# Designing a nanobody against a phage VRR-NUC domain protein

The target is a VRR-NUC domain-containing protein from an uncultured Caudovirales phage.

Target sequence: MTPEGLVKKTIKAMLSHHKVYYTMPLGAGFGVAGVPDFLCCVDGVFLAVEAKAGKGKTTALQDRQLAAIQAAGGHALVIREKNINELEEKLIWIKQNSTALRR

Starting nanobody, numbered sequentially along the chain: QVQLAETGGGLVQPGGARTLSCAASESISSDYVNGWYRQAPGKPRELVAEILLGDYIIYGDSLKGRFTISRDNAANTVNLQMNNLAPEDTALYYCNAEFGDDSGDSDYWGQGTQVTVSS

Co-folded model of the target and the binder:
């Protein structure tokens, strides 16, 4: 499995444990370019997650998509090996604050 | 190349406990996904437990609460504590280590250790 594949495997396990609805859009020539790897609904709150591994970086298209999501009132994370636990912390935080976040 | 060796199998009475240990030939602690799997005769291999990145742990659906996976970085082992064993837990137990590698051959398996729960 690729390094990014292991990051995605761990993200999937965390999302499933917390019973988060998510989809993984196909990006290859269909739909909007730079869409994050995971589009999630966390207790009614929109969360996007981009997976990276090693020294991999987000592209300019990905950065624009993440910024557009945040400007629309959603949440966005870039998750890699070193910060993998930030995802679970964010999920817990969203669930504890979901009424206030659902404006 | 990682070599994995399982120990701790054997015959156990119902209700008994057993700790399986998987020793690795080189350090596998921080960048690997580690798992225990089992296969009973005539059945497909099934997940028992995995330690994912960031030490995030998952267990197979049928094993909740009786089994605990851990990594011992000092001993370079991945351990499976099994409690309240029943005859349906009789199987060959395999250790696994998986490393993220673009070269592709990073999925390592031990030879297995048999656990047999009597009657």
């Amino acid at each position: 499995m690729t390094p990014e594949g292991l990051v995605k495997k761990t993200i999937k396990a965390m999302l499933s444990h917390h019973k988060v609805y998510y989809t993984m859009p196909l990006g290859a020539g269909f739909g909007v370019a730079g869409v994050p790897d995971f589009l999630c609904c966390v207790d009614g709150v929109f969360l996007a997650v981009e997976a990276k591994a090693g020294k991999g970086k987000t592209t300019a298209l990905q950065d624009r998509q993440l910024a557009a999501i945040q400007a629309a009132g959603g949440h966005a994370l870039v998750i890699r090996e070193k910060n993998i636990n930030e995802l679970e912390e964010k999920l817990i935080w969203i669930k504890q604050n979901s009424t206030a976040l659902r404006r | 190349q990682v070599q994995l060796a399982e120990t701790g199998g054997g015959l156990v009475q119902p209700g008994g406990a057993r700790t399986l240990s998987c020793a690795a030939s080189e350090s596998i602690s921080s960048d690997y996904v580690n798992g225990w799997y089992r296969q009973a005769p005539g059945k497909p291999r099934e997940l028992v437990a995995e330690i994912l990145l960031g030490d995030y742990i998952i267990y197979g659906d049928s094993l909740k609460g009786r089994f605990t996976i851990s990594r011992d970085n000092a001993a370079n082992t991945v351990n499976l504590q099994m409690n309240n064993l029943a005859p349906e837990d009789t199987a060959l137990y395999y250790c696994n280590a998986e490393f993220g590698d673009d070269s592709g051959d990073s999925d390592y398996w031990g030879q297995g250790t048999q656990v047999t729960v009597s009657s």

Every structure and outcome here is a computer prediction, and none has been measured in a laboratory.

## CDR2 and the target's helical face

Does Y56F/F99I/G104D damage predicted binding? It doesn't; binding is about the same. The binder's Phe56 keeps the tyrosine's contacts with target Ala13, Met14 and Glu88 and adds His17, while Ile99 and Asp104 contribute little directly. The pose shifts, trading the salt bridge between binder Glu50 and target Lys9 for a hydrogen bond from binder Asn34. The starting design remains the parent.

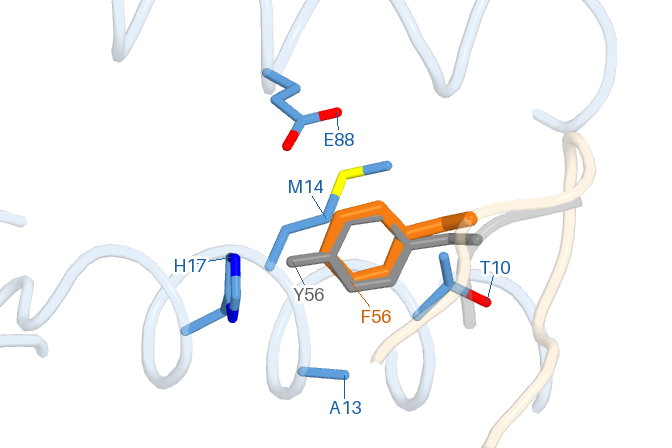
Y56F beside target Ala13, Met14, His17 and Glu88, with the old side chain gray, the new one orange and target residues blue. The close-ups each come from a single predicted structure, whose polar contacts are dashed; the text counts only contacts that most of the models share.

Does L53G/Y56V/I58V raise predicted binding? It doesn't; it lowers it sharply, and no reliable pose emerges. In the parent, Leu53 rests on target Leu6, Val7 and Thr10, Tyr56 covers Ala13 and Met14, and Ile58 grazes Ala13. Shrinking all three probably removes too much nonpolar surface from CDR2.

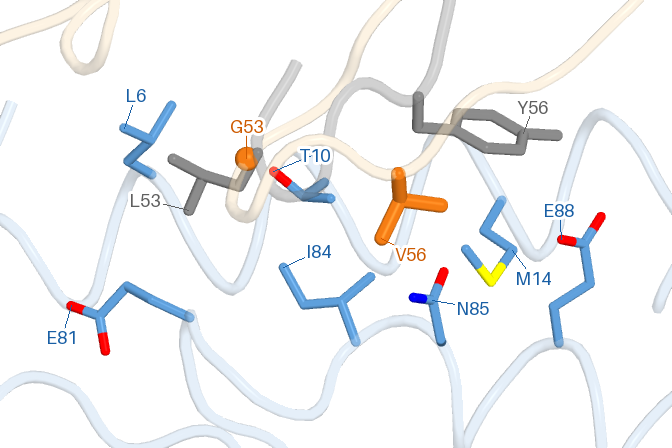
Y56V and L53G near target Leu6, Thr10, Met14 and Glu88.

Is D31F/E50D/Y56L expected to harm or help the complex? It is very harmful, leaving the binder's position uncertain. The parent's Asp31 only brushes target Leu6, but Glu50 pairs with target Lys9, which a shorter aspartate may struggle to reach. Leucine also lacks the flat ring of Tyr56. Any of these substitutions could be responsible.

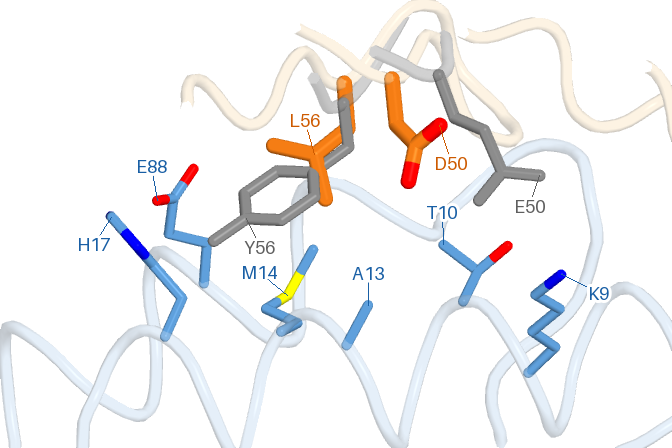
Y56L and E50D near target Lys9, Ala13, Met14 and Glu88.

Would swapping in L52T/G100L be an upgrade for modelled binding? No, a large downgrade, with no dependable pose. The parent's Leu52 lies against target Lys9 and Thr10, where threonine would offer less nonpolar surface. Its Gly100, in CDR3, skims the target's N-terminus and Leu6, so a leucine there may crowd the interface or distort the loop.

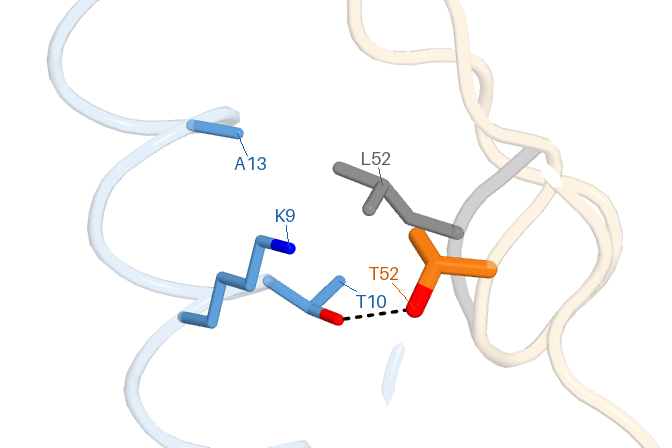
L52T beside target Lys9, Thr10 and Ala13.

Does L53V/Y56F/F99I weaken predicted binding? It doesn't; binding improves greatly, and this mutant becomes the parent. Its Val53 keeps target Leu6 and the backbone hydrogen bond to Thr10, exchanging Val7 for Glu81. Its Phe56 extends onto target Thr10 and His17, while Ile99 stays peripheral. Y56F and F99I were neutral alongside G104D, which hints that the compact valine seats CDR2 better, though L53V is not isolated.

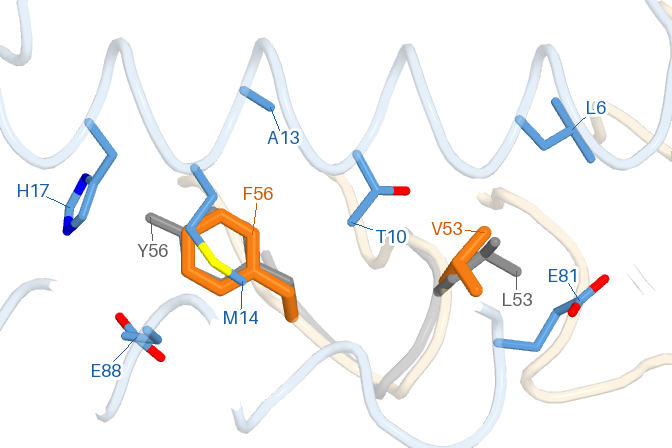
L53V and Y56F against target Leu6, Thr10, Ala13, Met14, His17, Glu81 and Glu88.

## The loops around the target's first helix and N-terminus

Is D31I/G100V/S106L predicted to strengthen binding? It isn't; binding drops steeply. Ile31 removes a like-charge pairing with target Glu81, but also the packing there. Val100 presses on target Thr2 and Pro3, and Leu106 loses the serine's hydrogen bond to the target's Met1 backbone, which binder Asp105 takes over. Binder Phe56 and Ile58 lose target Glu88 and His17 respectively, suggesting that the disturbance spreads to CDR2.

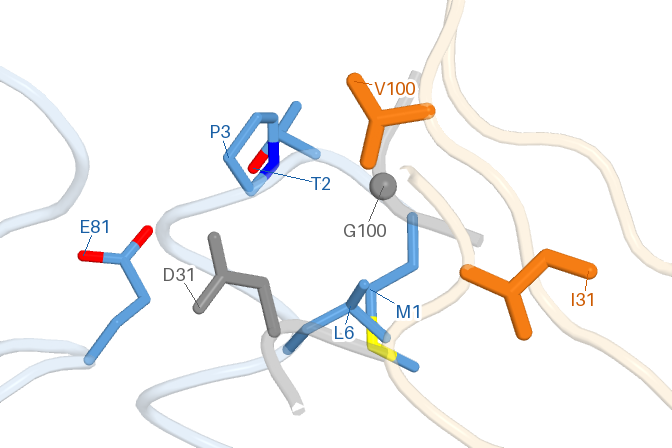
G100V and D31I near target Thr2, Pro3, Leu6 and Glu81.

Is F56R/I58K/I99L harmful or helpful to the modelled complex? Harmful by a wide margin, and no convincing pose forms. The parent's Phe56 and Ile58 together cover the target surface around Met14 and His17. Long, charged side chains probably suit that partly nonpolar patch poorly, even with target Glu88 nearby. Position 99 has little contact to lose.

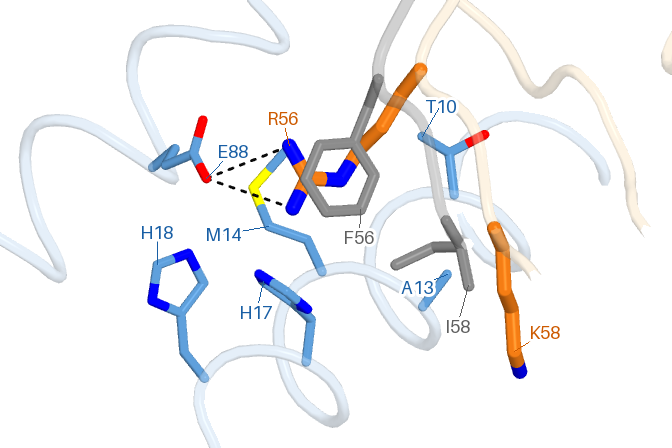
F56R and I58K near target Ala13, Met14, His17 and Glu88.

Suppose Y32G/G54L/G100T were swapped in: would predicted binding be upgraded? No, it is severely downgraded, and the binder cannot be placed with confidence. The parent's Tyr32, Gly54 and Gly100 touch the target only lightly, so lost contacts explain little. Adding or removing glycines changes which backbone shapes are accessible, and may reshape the loops.

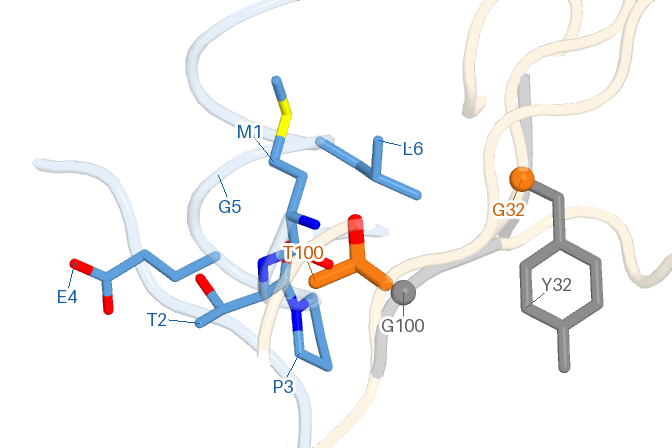
G100T and Y32G, laid onto the parent's pose, near target Met1 through Leu6.

Does D102F/S106L damage binding in the prediction? It does; binding suffers badly. Phe102 packs against target Pro3, which the aspartate only grazed. Leu106, however, again gives up the hydrogen bond to the target's Met1 backbone, and binder Asp105 again steps in. Both S106L mutants fare poorly, suggesting that position 106 needs a polar side chain.

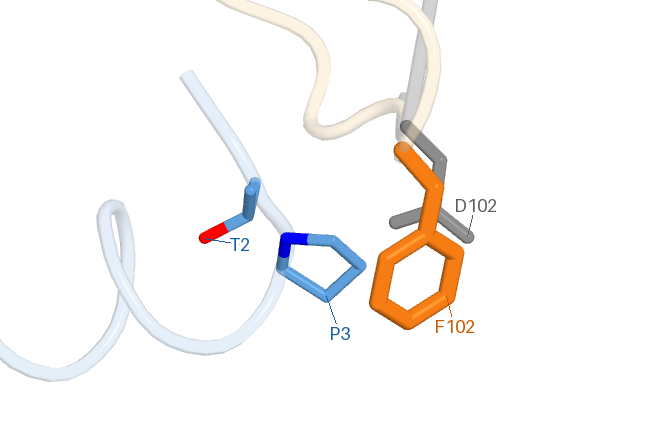
D102F beside target Thr2 and Pro3.

Does D101S/S103D raise computed binding? It does, and this mutant is the new parent. Ser101 keeps the aspartate's backbone-to-backbone hydrogen bond with target Met1, and position 103 has no lasting target contact before or after. The contacts do not explain the gain; moving the negative charge along CDR3 may favor the bound loop shape.

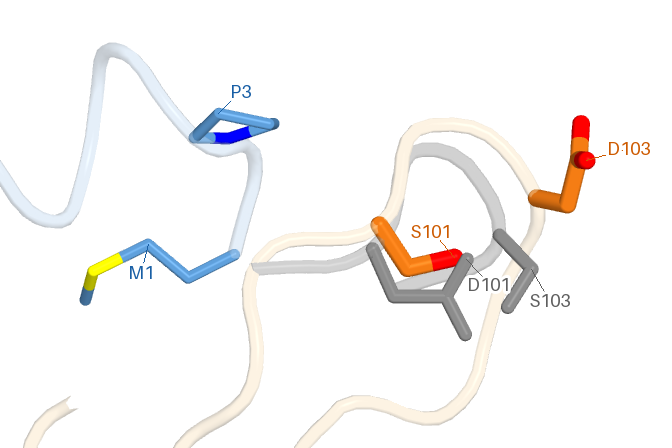
D101S and S103D near target Met1 and Pro3.

Is V33I/N34Y/D102Y predicted to be harmful or helpful? Helpful, and all three substitutions are carried forward. Ile33, in CDR1, packs on target Leu6 and Lys9, a longer reach than valine had. Tyr102 settles on target Thr2 and Pro3, plausibly because aromatic rings pack well against proline. Position 34 makes no persistent target contact in either form, and the credit cannot be divided.

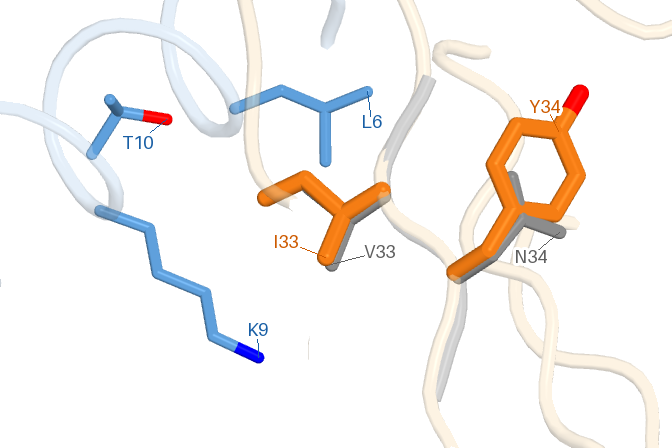
V33I and N34Y near target Leu6, Lys9 and Thr10.

## The Met14 patch and the Pro3 edge

Would F56N/G100K be an upgrade for predicted binding? No, a major downgrade that leaves no trustworthy pose. Small, polar asparagine is unlikely to replace the binder's ring over target Ala13, Met14 and His17. Lysine, meanwhile, puts bulk and charge where the parent's Gly100 passes close to the target's N-terminus.

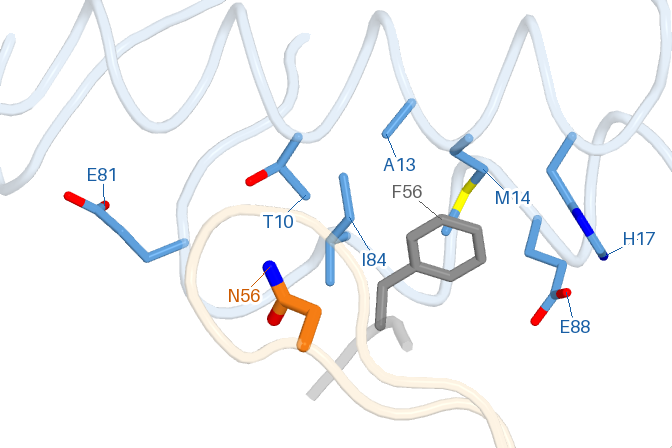
F56N near target Thr10, Ala13, Met14, His17 and Glu88.

Is F56K/S101D/Y102L expected to damage binding? It is, and heavily. Lys56 forms a salt bridge with target Glu88 and a hydrogen bond to Asn85, but leaves Thr10, Ala13 and His17. Asp101 loses the backbone bond to target Met1, although aspartate made it in earlier parents, and Leu102 only brushes target Pro3. The new polar contacts apparently cannot offset these losses.

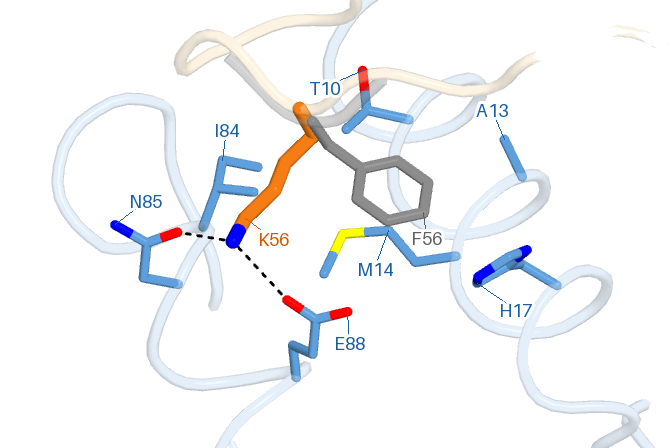
F56K among target Met14, His17, Ile84, Asn85 and Glu88.

Does L52A/I99F/Y102D improve modelled binding? It doesn't; it lowers it greatly. Ala52 still meets target Thr10 but no longer Lys9, and the salt bridge from binder Glu50 to that lysine disappears. Leu52 may therefore help hold the lysine in position. Phe99 remains marginal, and Asp102 gives up the packing on target Thr2 and Pro3.

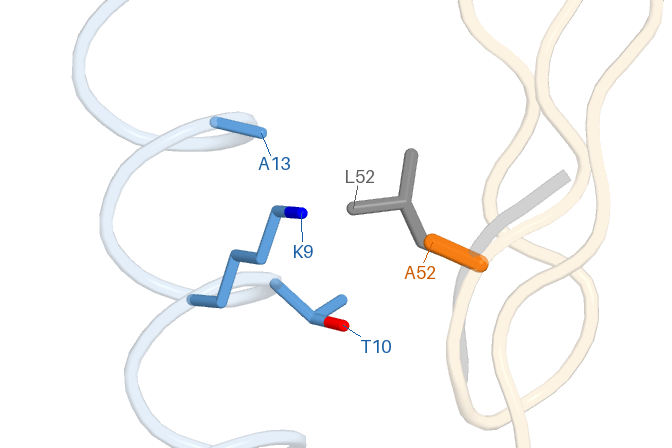
L52A beside target Lys9, Thr10 and Ala13.

Is Y102D/S106N harmful or helpful to the predicted complex? Neither; it is roughly neutral, and the parent stays. Asp102 again loosens contact with target Thr2 and Pro3, while Asn106 preserves the hydrogen bond to target Met1 and also packs against it. Unless the asparagine masks a loss, the ring at 102 is dispensable, which points toward L52A or I99F in the preceding mutant.

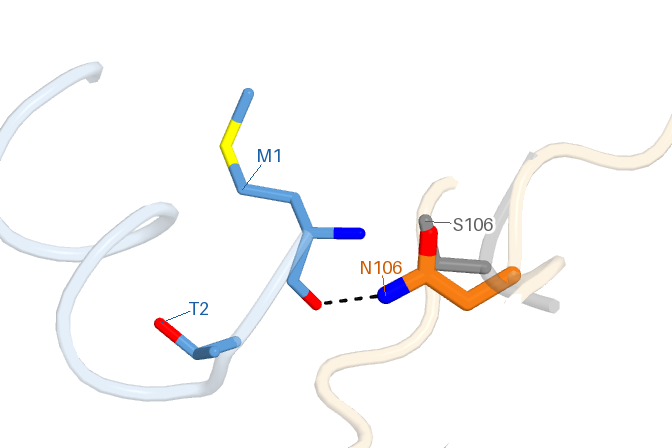
S106N beside target Met1 and Thr2.

Would swapping in V53M/F56M upgrade computed binding? No, it is a large downgrade. Met53 adds target Val7 but loses the backbone hydrogen bond to Thr10. Met56 retains target Ala13, Met14 and His17 but releases Thr10 and Glu88. Both side chains are nonpolar, so shape and rigidity seem to matter as well as hydrophobicity.

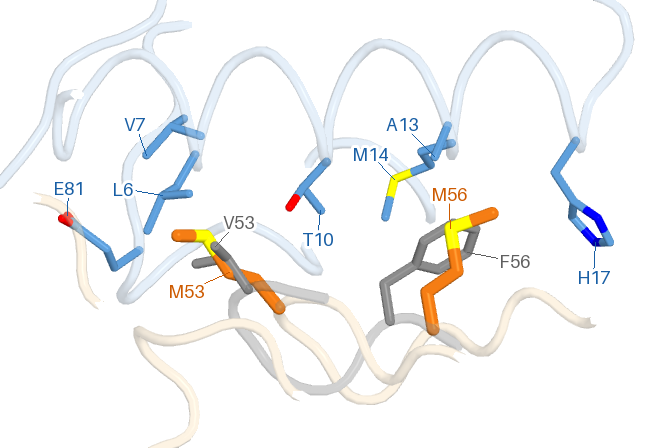
V53M and F56M against target Leu6, Val7, Thr10, Ala13, Met14 and His17.

Does I33P/V53L/F56T hurt predicted binding? It does, severely. Pro33 exchanges target Lys9 for Met1, and may constrain CDR1. Leu53 reaches target Val7 but lacks the backbone hydrogen bond to Thr10 that it made in the starting design. Thr56 keeps only target Thr10 and Met14, probably being too small to span the patch.

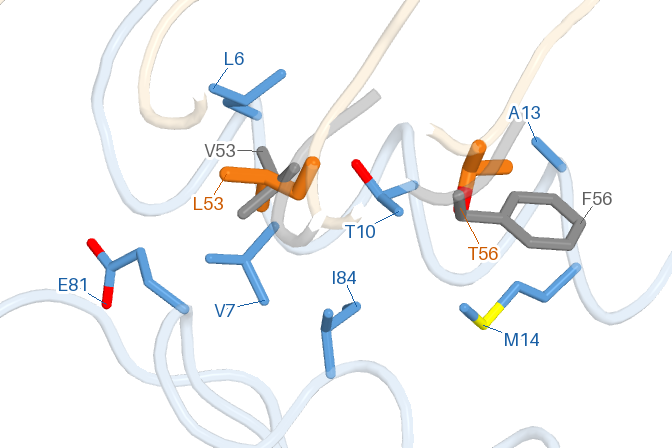
V53L and F56T near target Leu6, Val7, Thr10, Ala13 and Met14.

## The interface as a whole

The best design carries V33I/N34Y/L53V/Y56F/F99I/D101S/D102Y/S103D. It is predicted to bind far better than the starting nanobody, with a confidently modelled interface.

Final sequence: QVQLAETGGGLVQPGGARTLSCAASESISSDYIYGWYRQAPGKPRELVAEILVGDFIIYGDSLKGRFTISRDNAANTVNLQMNNLAPEDTALYYCNAEIGSYDGDSDYWGQGTQVTVSS

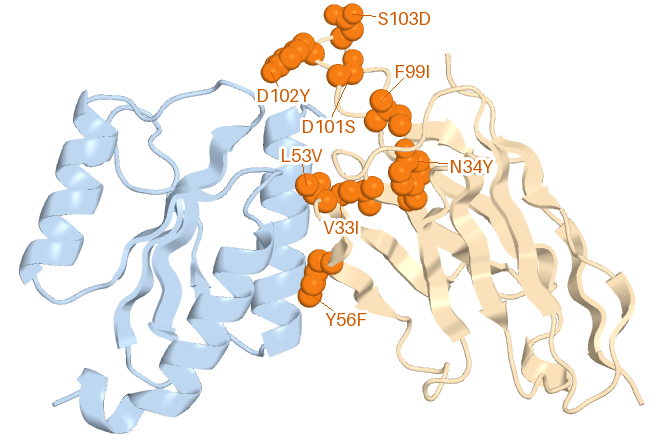
The final complex, with the target pale blue, the binder pale orange and side chains that differ from the start as orange spheres.

What does this target want from a binder? The predictions favor nonpolar CDR2 side chains along its helical face: an aromatic ring at binder position 56 over target Ala13, Met14 and His17, Ile58 beside it, and a compact valine at 53 with a backbone hydrogen bond to target Thr10. Target Lys9 is best met by the binder's acidic Glu50 and Glu98, with Leu52 and Ile33 packing alongside.

At the target's N-terminus, the predictions favor glycine at binder position 100, a backbone hydrogen bond from 101 to target Met1, and serine or asparagine at 106 to bond with that same residue. A ring at 102 fits against target Pro3 but appears optional.

The substitutions to avoid are a nonaromatic residue at 56, any added bulk at 100, a smaller side chain at 52 and leucine at 106. Each appears only alongside other substitutions, so these are recurring patterns in the predictions and not isolated effects.